User: Which surface of Sigma-70 region 2, from Sphingobacterium spiritivorum, does this nanobody cover?

The target is: MPKETDYNTLSDQQLMILIGQDDYAGFTALYLRHIQELIQYARRLHTDEEESNDFVQEVFASLWMRRHELNLDTPLAWLYMSVRKQMLHSLRKTKKQRQIH

The starting nanobody is: QVQLVESGGGSVQAGGSLRLSCAASGNTSSRFTMGWFRQGPGKEREGVASIALRIGITYYTDSVKGRFTISQDNAKNTIYLQMNSLKPEDTAMYFCAGQRFLFPEGPRAKAYAYWGRGTQVTVSS

Modelled complex:
Amino acid sequence: MPKETDYNTLSDQQLMILIGQDDYAGFTALYLRHIQELIQYARRLHTDEEESNDFVQEVFASLWMRRHELNLDTPLAWLYMSVRKQMLHSLRKTKKQRQIH
Amino acid sequence: QVQLVESGGGSVQAGGSLRLSCAASGNTSSRFTMGWFRQGPGKEREGVASIALRIGITYYTDSVKGRFTISQDNAKNTIYLQMNSLKPEDTAMYFCAGQRFLFPEGPRAKAYAYWGRGTQVTVSS
């Protein structure tokens, strides 16, 4: 029988180590583990449901793209903080655009 | 709403090449994964290739690996399917599809929310 890594038994920290080694299956596991709770969190902070989903997707994309530079003690806390930052960045960008026009 | 328009289909001899294009318009900010599906006569629609746009991760069904290449041009909101070494069994209606989630759930059509009308590819022996 082929050996299979049971990603569901790994901690978030263990998944981040694998992600740093370009393990896309590890990234998939982290994503599926947390995606719904992060979307719900974003929706509580932001009224536009579609934008809330997009913020969360962007955070996961950023985690993957920065996987070789990130050293996260608490990956879930980083994910929540990053969603909040995406929302705040969006609000500042809108305010800045309004001031220019 | 996202609108998807395929182009580049046609007829070729076995061993030939075609390049499909899928241009997206409308609210493209909600487009995180795009893919190509195909449906041959009397068959179910099957996933061919997909790309997670922001991270560049691609998937190919086994029967097209090494022959087909999915790519993107984000400036034009367009994805492509380069099809080389075409075989008669590649004959199908090819559909462009998109979904709102970064991560494709494999070649399952149910995960895709946006669909083009398709472009016919016919490969003669």
């Amino acid at each position: 029988m082929p050996k299979e890594t049971d990603y569901n038994t790994l901690s978030d920290q263990q998944l981040m180590i694998l992600i740093g080694q370009d393990d896309y299956a590890g990234f998939t596991a982290l994503y599926l583990r947390h995606i719904q709770e992060l979307i719900q969190y974003a929706r509580r902070l932001h009224t536009d449901e579609e934008e809330s989903n997009d913020f969360v997707q962007e955070v996961f994309a950023s985690l993957w793209m920065r996987r070789h530079e990130l050293n996260l003690d608490t990956p879930l806390a980083w994910l929540y903080m990053s969603v909040r930052k995406q929302m705040l960045h969006s609000l500042r960008k809108t305010k800045k655009q309004r001031q220019i026009h | 709403q996202v609108q998807l328009v395929e182009s580049g289909g046609g007829s070729v001899q076995a061993g030939g090449s075609l390049r499909l294009s899928c241009a997206a318009s409308g609210n493209t900010s909600s487009r995180f994964t795009m893919g190509w599906f195909r449906q041959g006569p009397g068959k179910e629609r099957e996933g061919v290739a997909s790309i997670a746009l922001r991270i560049g991760i691609t998937y190919y069904t086994d029967s097209v690996k090494g022959r087909f290449t999915i790519s993107q041009d984000n400036a034009k909101n367009t994805i492509y399917l380069q099809m080389n070494s075409l075989k008669p069994e590649d004959t199908a209606m090819y559909f462009c599809a998109g979904q709102r989630f970064l991560f494709p759930e494999g070649p399952r059509a149910k995960a895709y929310a946006y669909w083009g009308r398709g472009t016919q590819v016919t490969v003669s022996s």

Advisor: It covers a helical face with an aromatic patch, including target Tyr24, Phe27, Tyr31 and Trp64, beside the acidic Glu50, Asp54 and Glu58. Numbering is sequential along each chain, with no antibody scheme. All structures and binding effects here come from computation, not measurement.

User: Mutations are all in the nanobody, and each variant builds on the best design so far, the incumbent. What does arginine 100 to phenylalanine do?

Advisor: Arg100, in CDR3, lies against target Glu50, forms a salt bridge with Asp54 and hydrogen-bonds through backbone to Asn53. Predicted binding is much weaker, with no reliable pose. A neutral ring probably cannot replace the charge pairing.

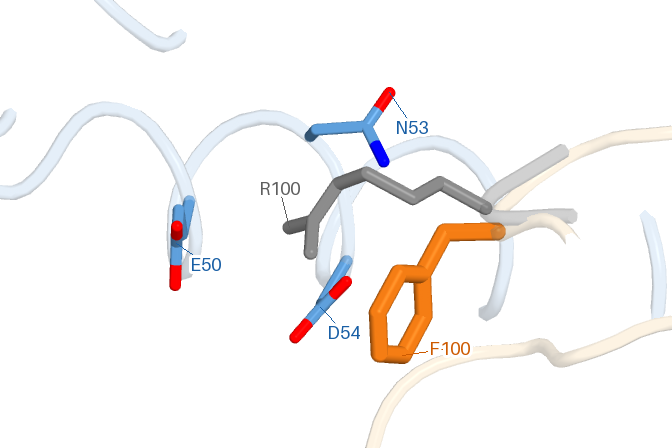
Arginine 100 to phenylalanine, overlaid on the earlier pose, with the old side chain gray, the new orange, and target Glu50, Asn53 and Asp54 blue. Throughout, dashed lines are the polar contacts of just the one model drawn; the text counts only contacts that most of the models share.

User: And serine 29 to glycine, isoleucine 57 to asparagine and leucine 102 to methionine together?

Advisor: Ser29 has no stable contact, Ile57 touches target Tyr24 and Trp64, and Leu102 nestles among target Phe27, Gln57, Phe60 and Ala61. This is a far poorer predicted binder that cannot be placed confidently. Disturbed hydrophobic packing is plausible, but no single mutation can be blamed.

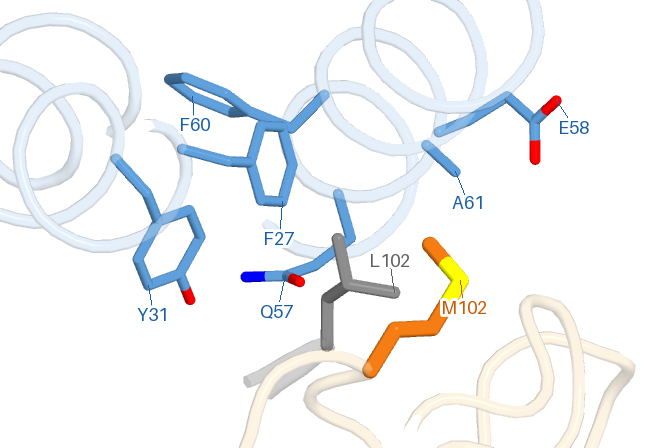
Leucine 102 to methionine, near target Phe27, Gln57, Phe60 and Ala61.

User: What about arginine 54 to histidine?

Advisor: Arg54, in CDR2, forms a salt bridge with target Glu58. Predicted binding is sharply reduced, and the pose becomes uncertain. Histidine, shorter and mostly neutral, likely cannot keep that bridge.

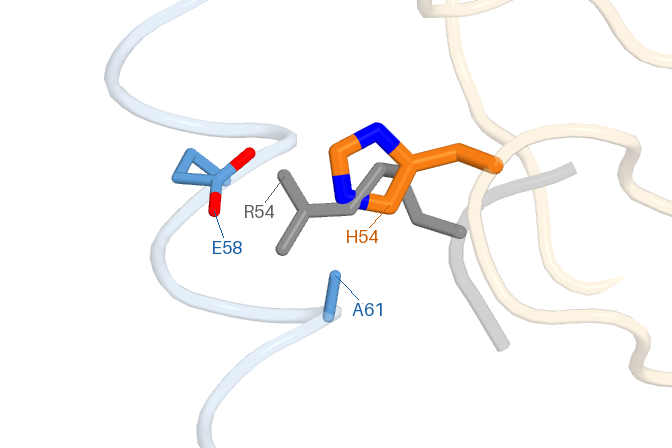
Arginine 54 to histidine, near target Glu58 and Ala61.

User: Arginine 54 to aspartate, phenylalanine 101 to isoleucine and phenylalanine 103 to threonine?

Advisor: Besides Arg54's bridge, this involves Phe101 on target Gln57 and Phe103 on target Tyr24, Thr28 and Tyr31. Predicted binding is far weaker, without a dependable pose. Aspartate may repel target Glu58, though losing two rings could also matter.

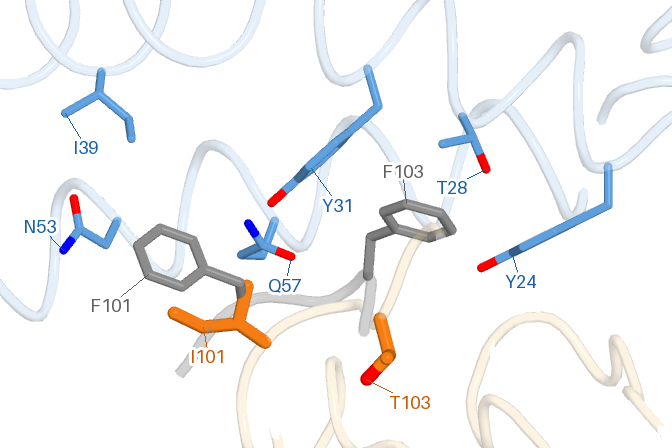
Phenylalanine 101 to isoleucine and phenylalanine 103 to threonine, near target Tyr24, Thr28, Tyr31 and Gln57.

User: How does asparagine 27 to leucine fare?

Advisor: Asn27, in CDR1, makes no lasting target contact. The variant is a much poorer predicted binder, with no settled placement. Contacts don't explain this; the loop's shape may depend on asparagine.

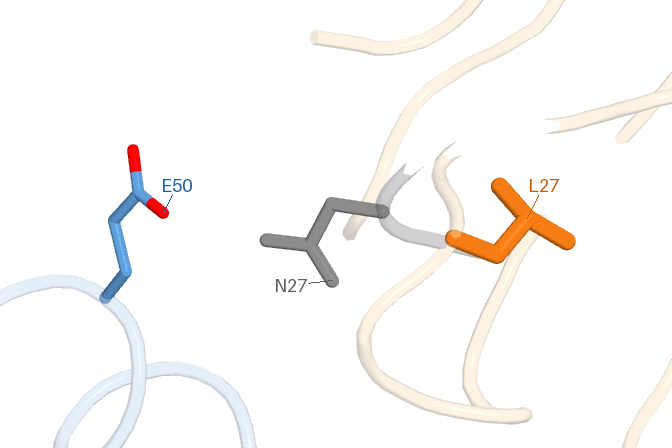
Asparagine 27 to leucine, overlaid on the earlier pose, with target Glu50.

User: Phenylalanine 32 to methionine, isoleucine 55 to leucine and leucine 102 to phenylalanine?

Advisor: Phe32 rests on target Asp54 and Gln57, Ile55 on target Ala61, Trp64 and Met65, and Leu102 sits by target Phe27 and Phe60. Predicted binding is greatly reduced, and no trustworthy pose emerges. All three stay hydrophobic, which suggests that shape matters at one or more of them.

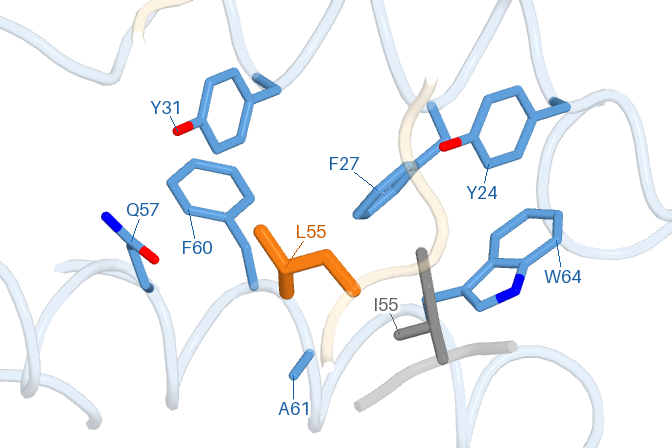
Isoleucine 55 to leucine, near target Tyr24, Phe27, Ala61 and Trp64.

User: And phenylalanine 32 to glycine alone?

Advisor: This removes the CDR1 ring covering target Asp54 and Gln57. Predicted binding is weaker. Gly32 holds no steady contact, so the ring's packing probably contributes.

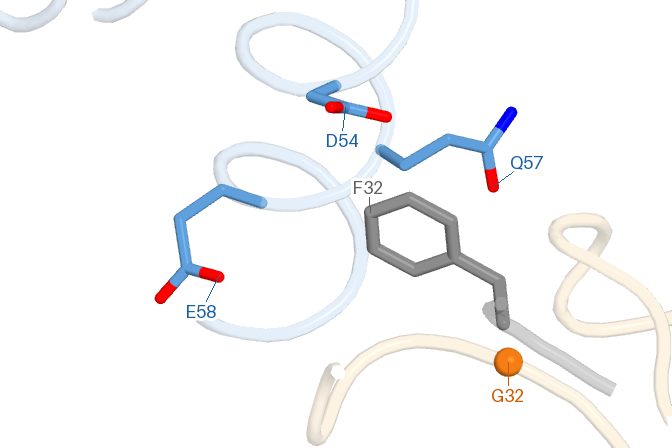
Phenylalanine 32 to glycine, near target Asp54, Gln57 and Glu58.

User: What happens with arginine 100 to histidine?

Advisor: Arg100 meets target Glu50, Asn53 and Asp54. With histidine, predicted binding is much weaker and the placement unreliable. Polarity alone seems insufficient without arginine's reach and charge.

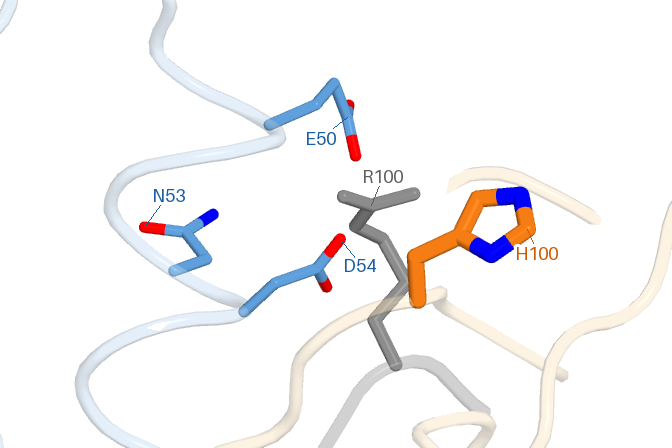
Arginine 100 to histidine, near target Glu50, Asn53 and Asp54.

User: Arginine 31 to valine, isoleucine 55 to valine and proline 104 to phenylalanine?

Advisor: Arg31 has no regular contact, Ile55 touches target Ala61, Trp64 and Met65, and Pro104 grazes target Tyr24. This is a far better predicted binder and becomes the incumbent.

Val55 packs against target Phe27, Ala61 and Trp64, with backbone hydrogen bonds to Tyr24 and Trp64. Neither Val31 nor Phe104 makes steady contact. Phe32 gains target Glu58 and Phe101 gains target Asn53, while Leu102 leaves target Phe27 and Phe103 leaves target Tyr24. The smaller valine may let CDR2 settle closer, but the three mutations share the credit.

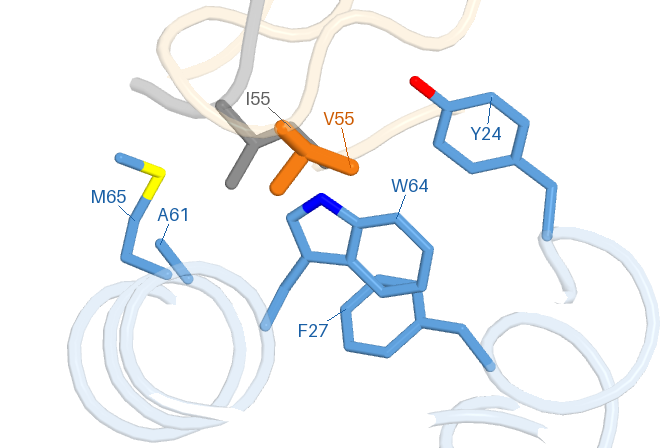
Isoleucine 55 to valine, near target Tyr24, Phe27, Ala61, Trp64 and Met65.

User: From there, leucine 102 to tryptophan?

Advisor: Leu102 now touches target Tyr31, Phe60 and Ala61, with backbone hydrogen bonds to Tyr31 and Gln57. Predicted binding is severely reduced, leaving no credible pose. Tryptophan is probably too bulky for this spot.

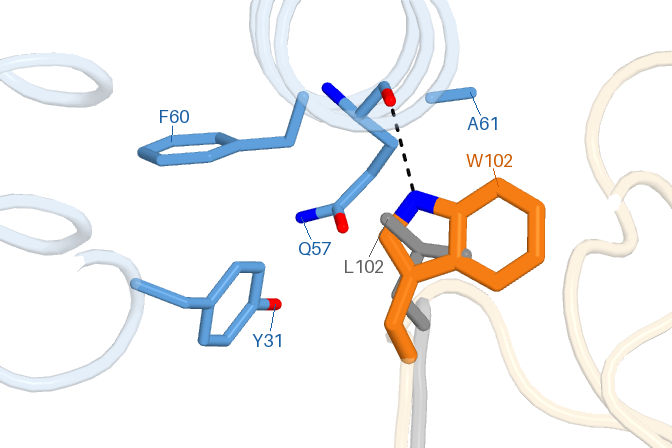
Leucine 102 to tryptophan, near target Tyr31, Gln57, Phe60 and Ala61.

User: Valine 55 to serine?

Advisor: Val55 lies against target Phe27, Ala61 and Trp64. Serine makes a much poorer predicted binder, whose position is unresolved. A small hydroxyl likely suits these nonpolar neighbors badly.

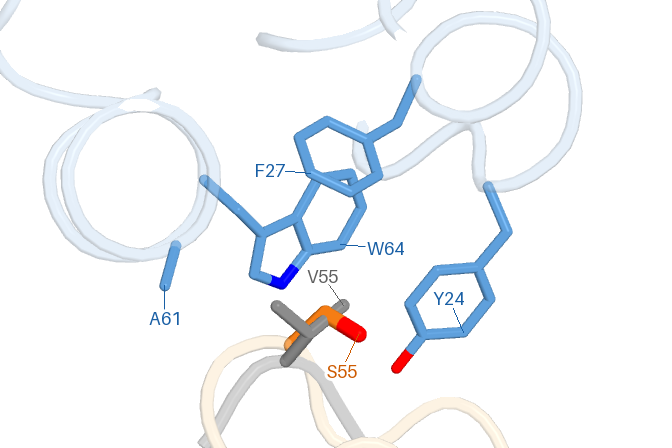
Valine 55 to serine, overlaid on the earlier pose, with target Tyr24, Phe27, Ala61 and Trp64.

User: What about phenylalanine 32 to leucine?

Advisor: Phe32 spans target Asp54, Gln57 and Glu58. Predicted binding is far weaker, with no firm pose. The flat ring seems important, though contacts don't explain why leucine costs more here than glycine did in the starting design.

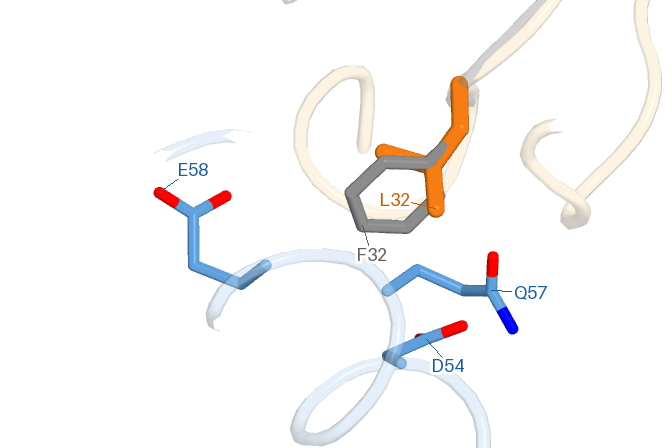
Phenylalanine 32 to leucine, overlaid on the earlier pose, with target Asp54, Gln57 and Glu58.

User: And isoleucine 57 to methionine?

Advisor: Ile57, in CDR2, now touches only target Tyr24. Predicted binding is improved, making this the incumbent. Met57 keeps that partner, while Arg100 loses a salt bridge it had acquired with target Glu50. Flexible methionine may fit the ring better, but the contacts show no clear cause.

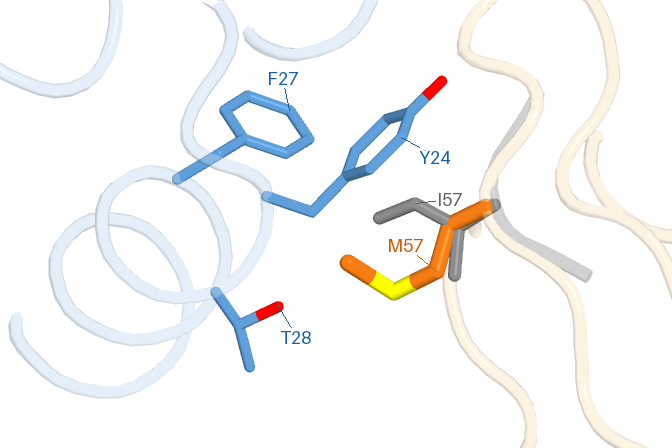
Isoleucine 57 to methionine, near target Tyr24, Phe27 and Thr28.

User: Serine 30 to glutamate, phenylalanine 101 to tyrosine and phenylalanine 103 to tyrosine?

Advisor: Ser30 brushes target Asp54, Phe101 rests on target Gln57, and Phe103 now lies on target Phe27 and Tyr31. Predicted binding is essentially unchanged, so the incumbent stays. Glu30 brings a like charge near target Asp54, Tyr101 touches target Asn53 and Gln57, and Tyr103 has no stable contact. The effects may be small or may cancel.

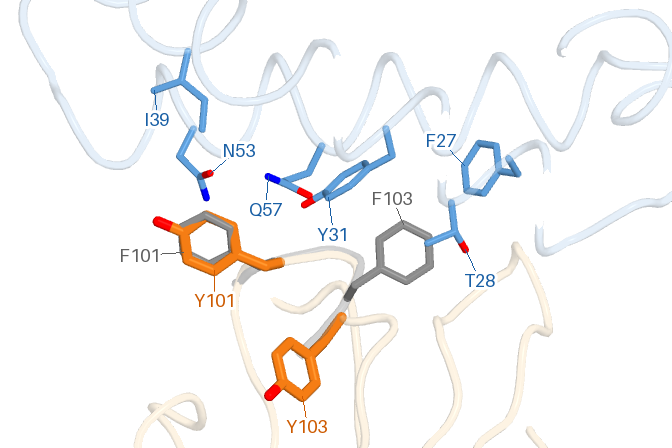
Phenylalanine 101 to tyrosine and phenylalanine 103 to tyrosine, near target Phe27, Tyr31, Asn53 and Gln57.

User: What does alanine 52 to isoleucine do?

Advisor: Ala52, in CDR2, has no persistent target contact. Predicted binding is stronger, and this variant takes over as incumbent.

Ile52 makes no steady contact either. However, Ser30 gains a hydrogen bond to target Asp54, Arg100 regains its bridge to target Glu50, and Leu102 trades packing on target Phe60 and Ala61 for Gln57. The larger side chain may act indirectly by bracing the loops.

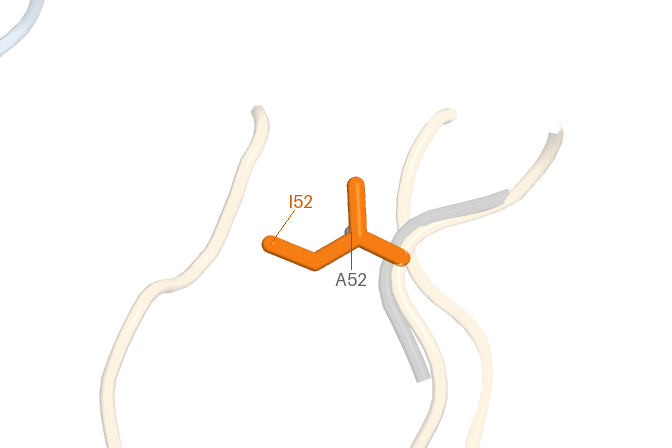
Alanine 52 to isoleucine, with no target residue close enough to draw.

User: Arginine 54 to valine?

Advisor: Arg54 pairs with target Glu58 and now also leans on Met65. The result is a far poorer predicted binder with no convincing pose. As with histidine, the lost charge and reach are the likely cause.

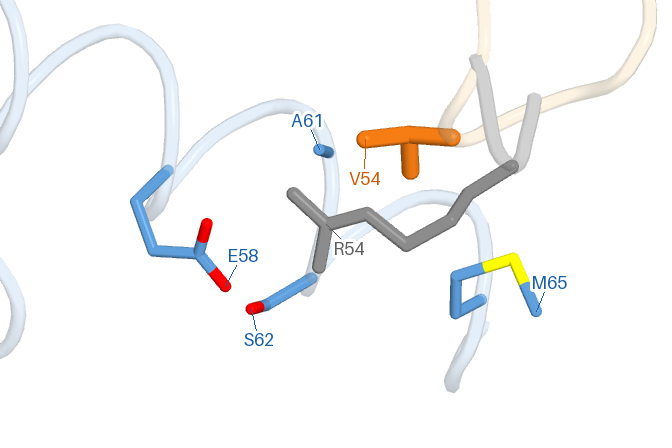
Arginine 54 to valine, overlaid on the earlier pose, with target Glu58 and Met65.

User: How about arginine 100 to serine?

Advisor: Arg100 bridges both target Glu50 and Asp54. Predicted binding is greatly reduced, and the pose is in doubt. Small, aromatic and polar replacements all fare alike, which points to a need for the long, positive side chain.

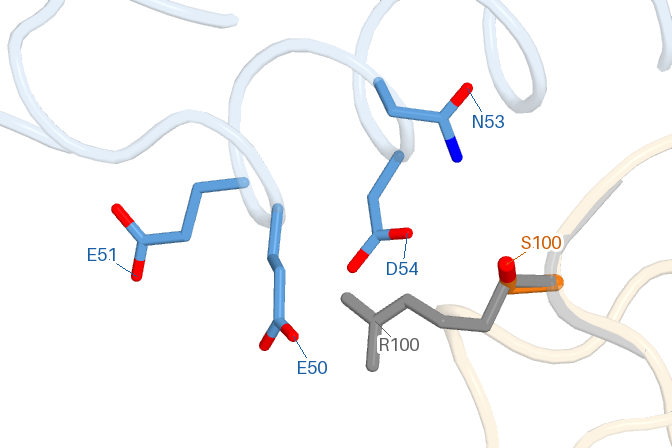
Arginine 100 to serine, overlaid on the earlier pose, with target Glu50 and Asp54.

User: Serine 30 to alanine?

Advisor: Ser30 hydrogen-bonds to target Asp54. Predicted binding is about the same, and the incumbent keeps its serine. Ala30 only skims that aspartate, so the hydrogen bond apparently adds little.

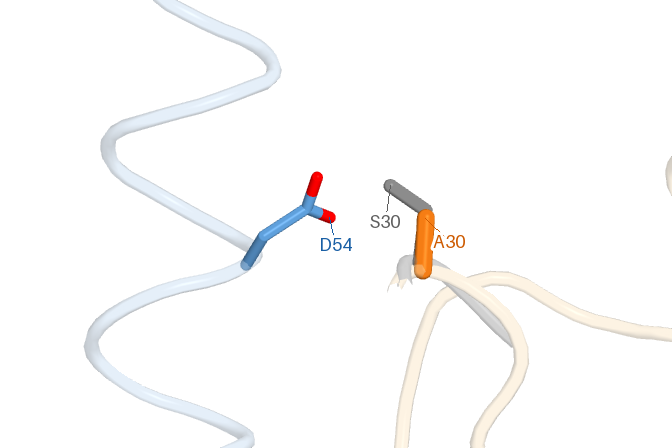
Serine 30 to alanine, beside target Asp54.

User: Phenylalanine 32 to leucine, arginine 54 to isoleucine and phenylalanine 104 to tryptophan?

Advisor: Phe32 covers target Asp54, Gln57 and Glu58, and Arg54 meets target Glu58 and Met65. Phe104 has by now settled on target Phe27, Thr28 and Tyr31. Predicted binding is much weaker, with no secure placement. Leucine at 32 and the loss of Arg54 are each costly alone, so tryptophan's own effect is unknown.

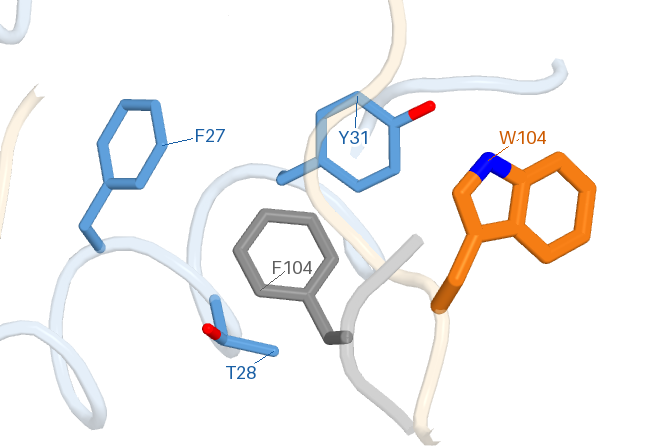
Phenylalanine 104 to tryptophan, near target Phe27, Thr28 and Tyr31.

User: Which design comes out best overall?

Advisor: The incumbent carrying arginine 31 to valine, alanine 52 to isoleucine, isoleucine 55 to valine, isoleucine 57 to methionine and proline 104 to phenylalanine. It is a far better predicted binder than the start, with a confidently modelled interface.

Its sequence is: QVQLVESGGGSVQAGGSLRLSCAASGNTSSVFTMGWFRQGPGKEREGVASIILRVGMTYYTDSVKGRFTISQDNAKNTIYLQMNSLKPEDTAMYFCAGQRFLFFEGPRAKAYAYWGRGTQVTVSS

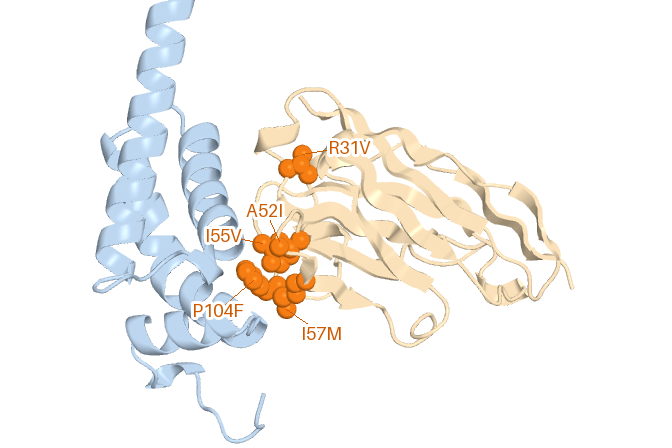
The final complex, with the target pale blue, the nanobody pale orange and the side chains that differ from the start as orange spheres.

User: So what does this target want from a binder?

Advisor: The predictions favor arginines at nanobody positions 54 and 100, the first facing target Glu58 and the second Glu50 and Asp54. They also favor phenylalanine at 32, lying across target Asp54, Gln57 and Glu58.

On the aromatic patch, they favor hydrophobic side chains of the appropriate size: Val55 against target Tyr24, Phe27 and Trp64, Met57 on target Tyr24, and Leu102 against target Phe27, Tyr31 and Gln57. Phe101 and Phe104 add packing, though neither is tested alone. Away from the contacts, Ile52 helps and Asn27 is worth keeping, while position 30 appears tolerant.

They disfavor replacing either arginine, removing the ring at 32, putting a small polar residue at 55, or crowding 102 with tryptophan.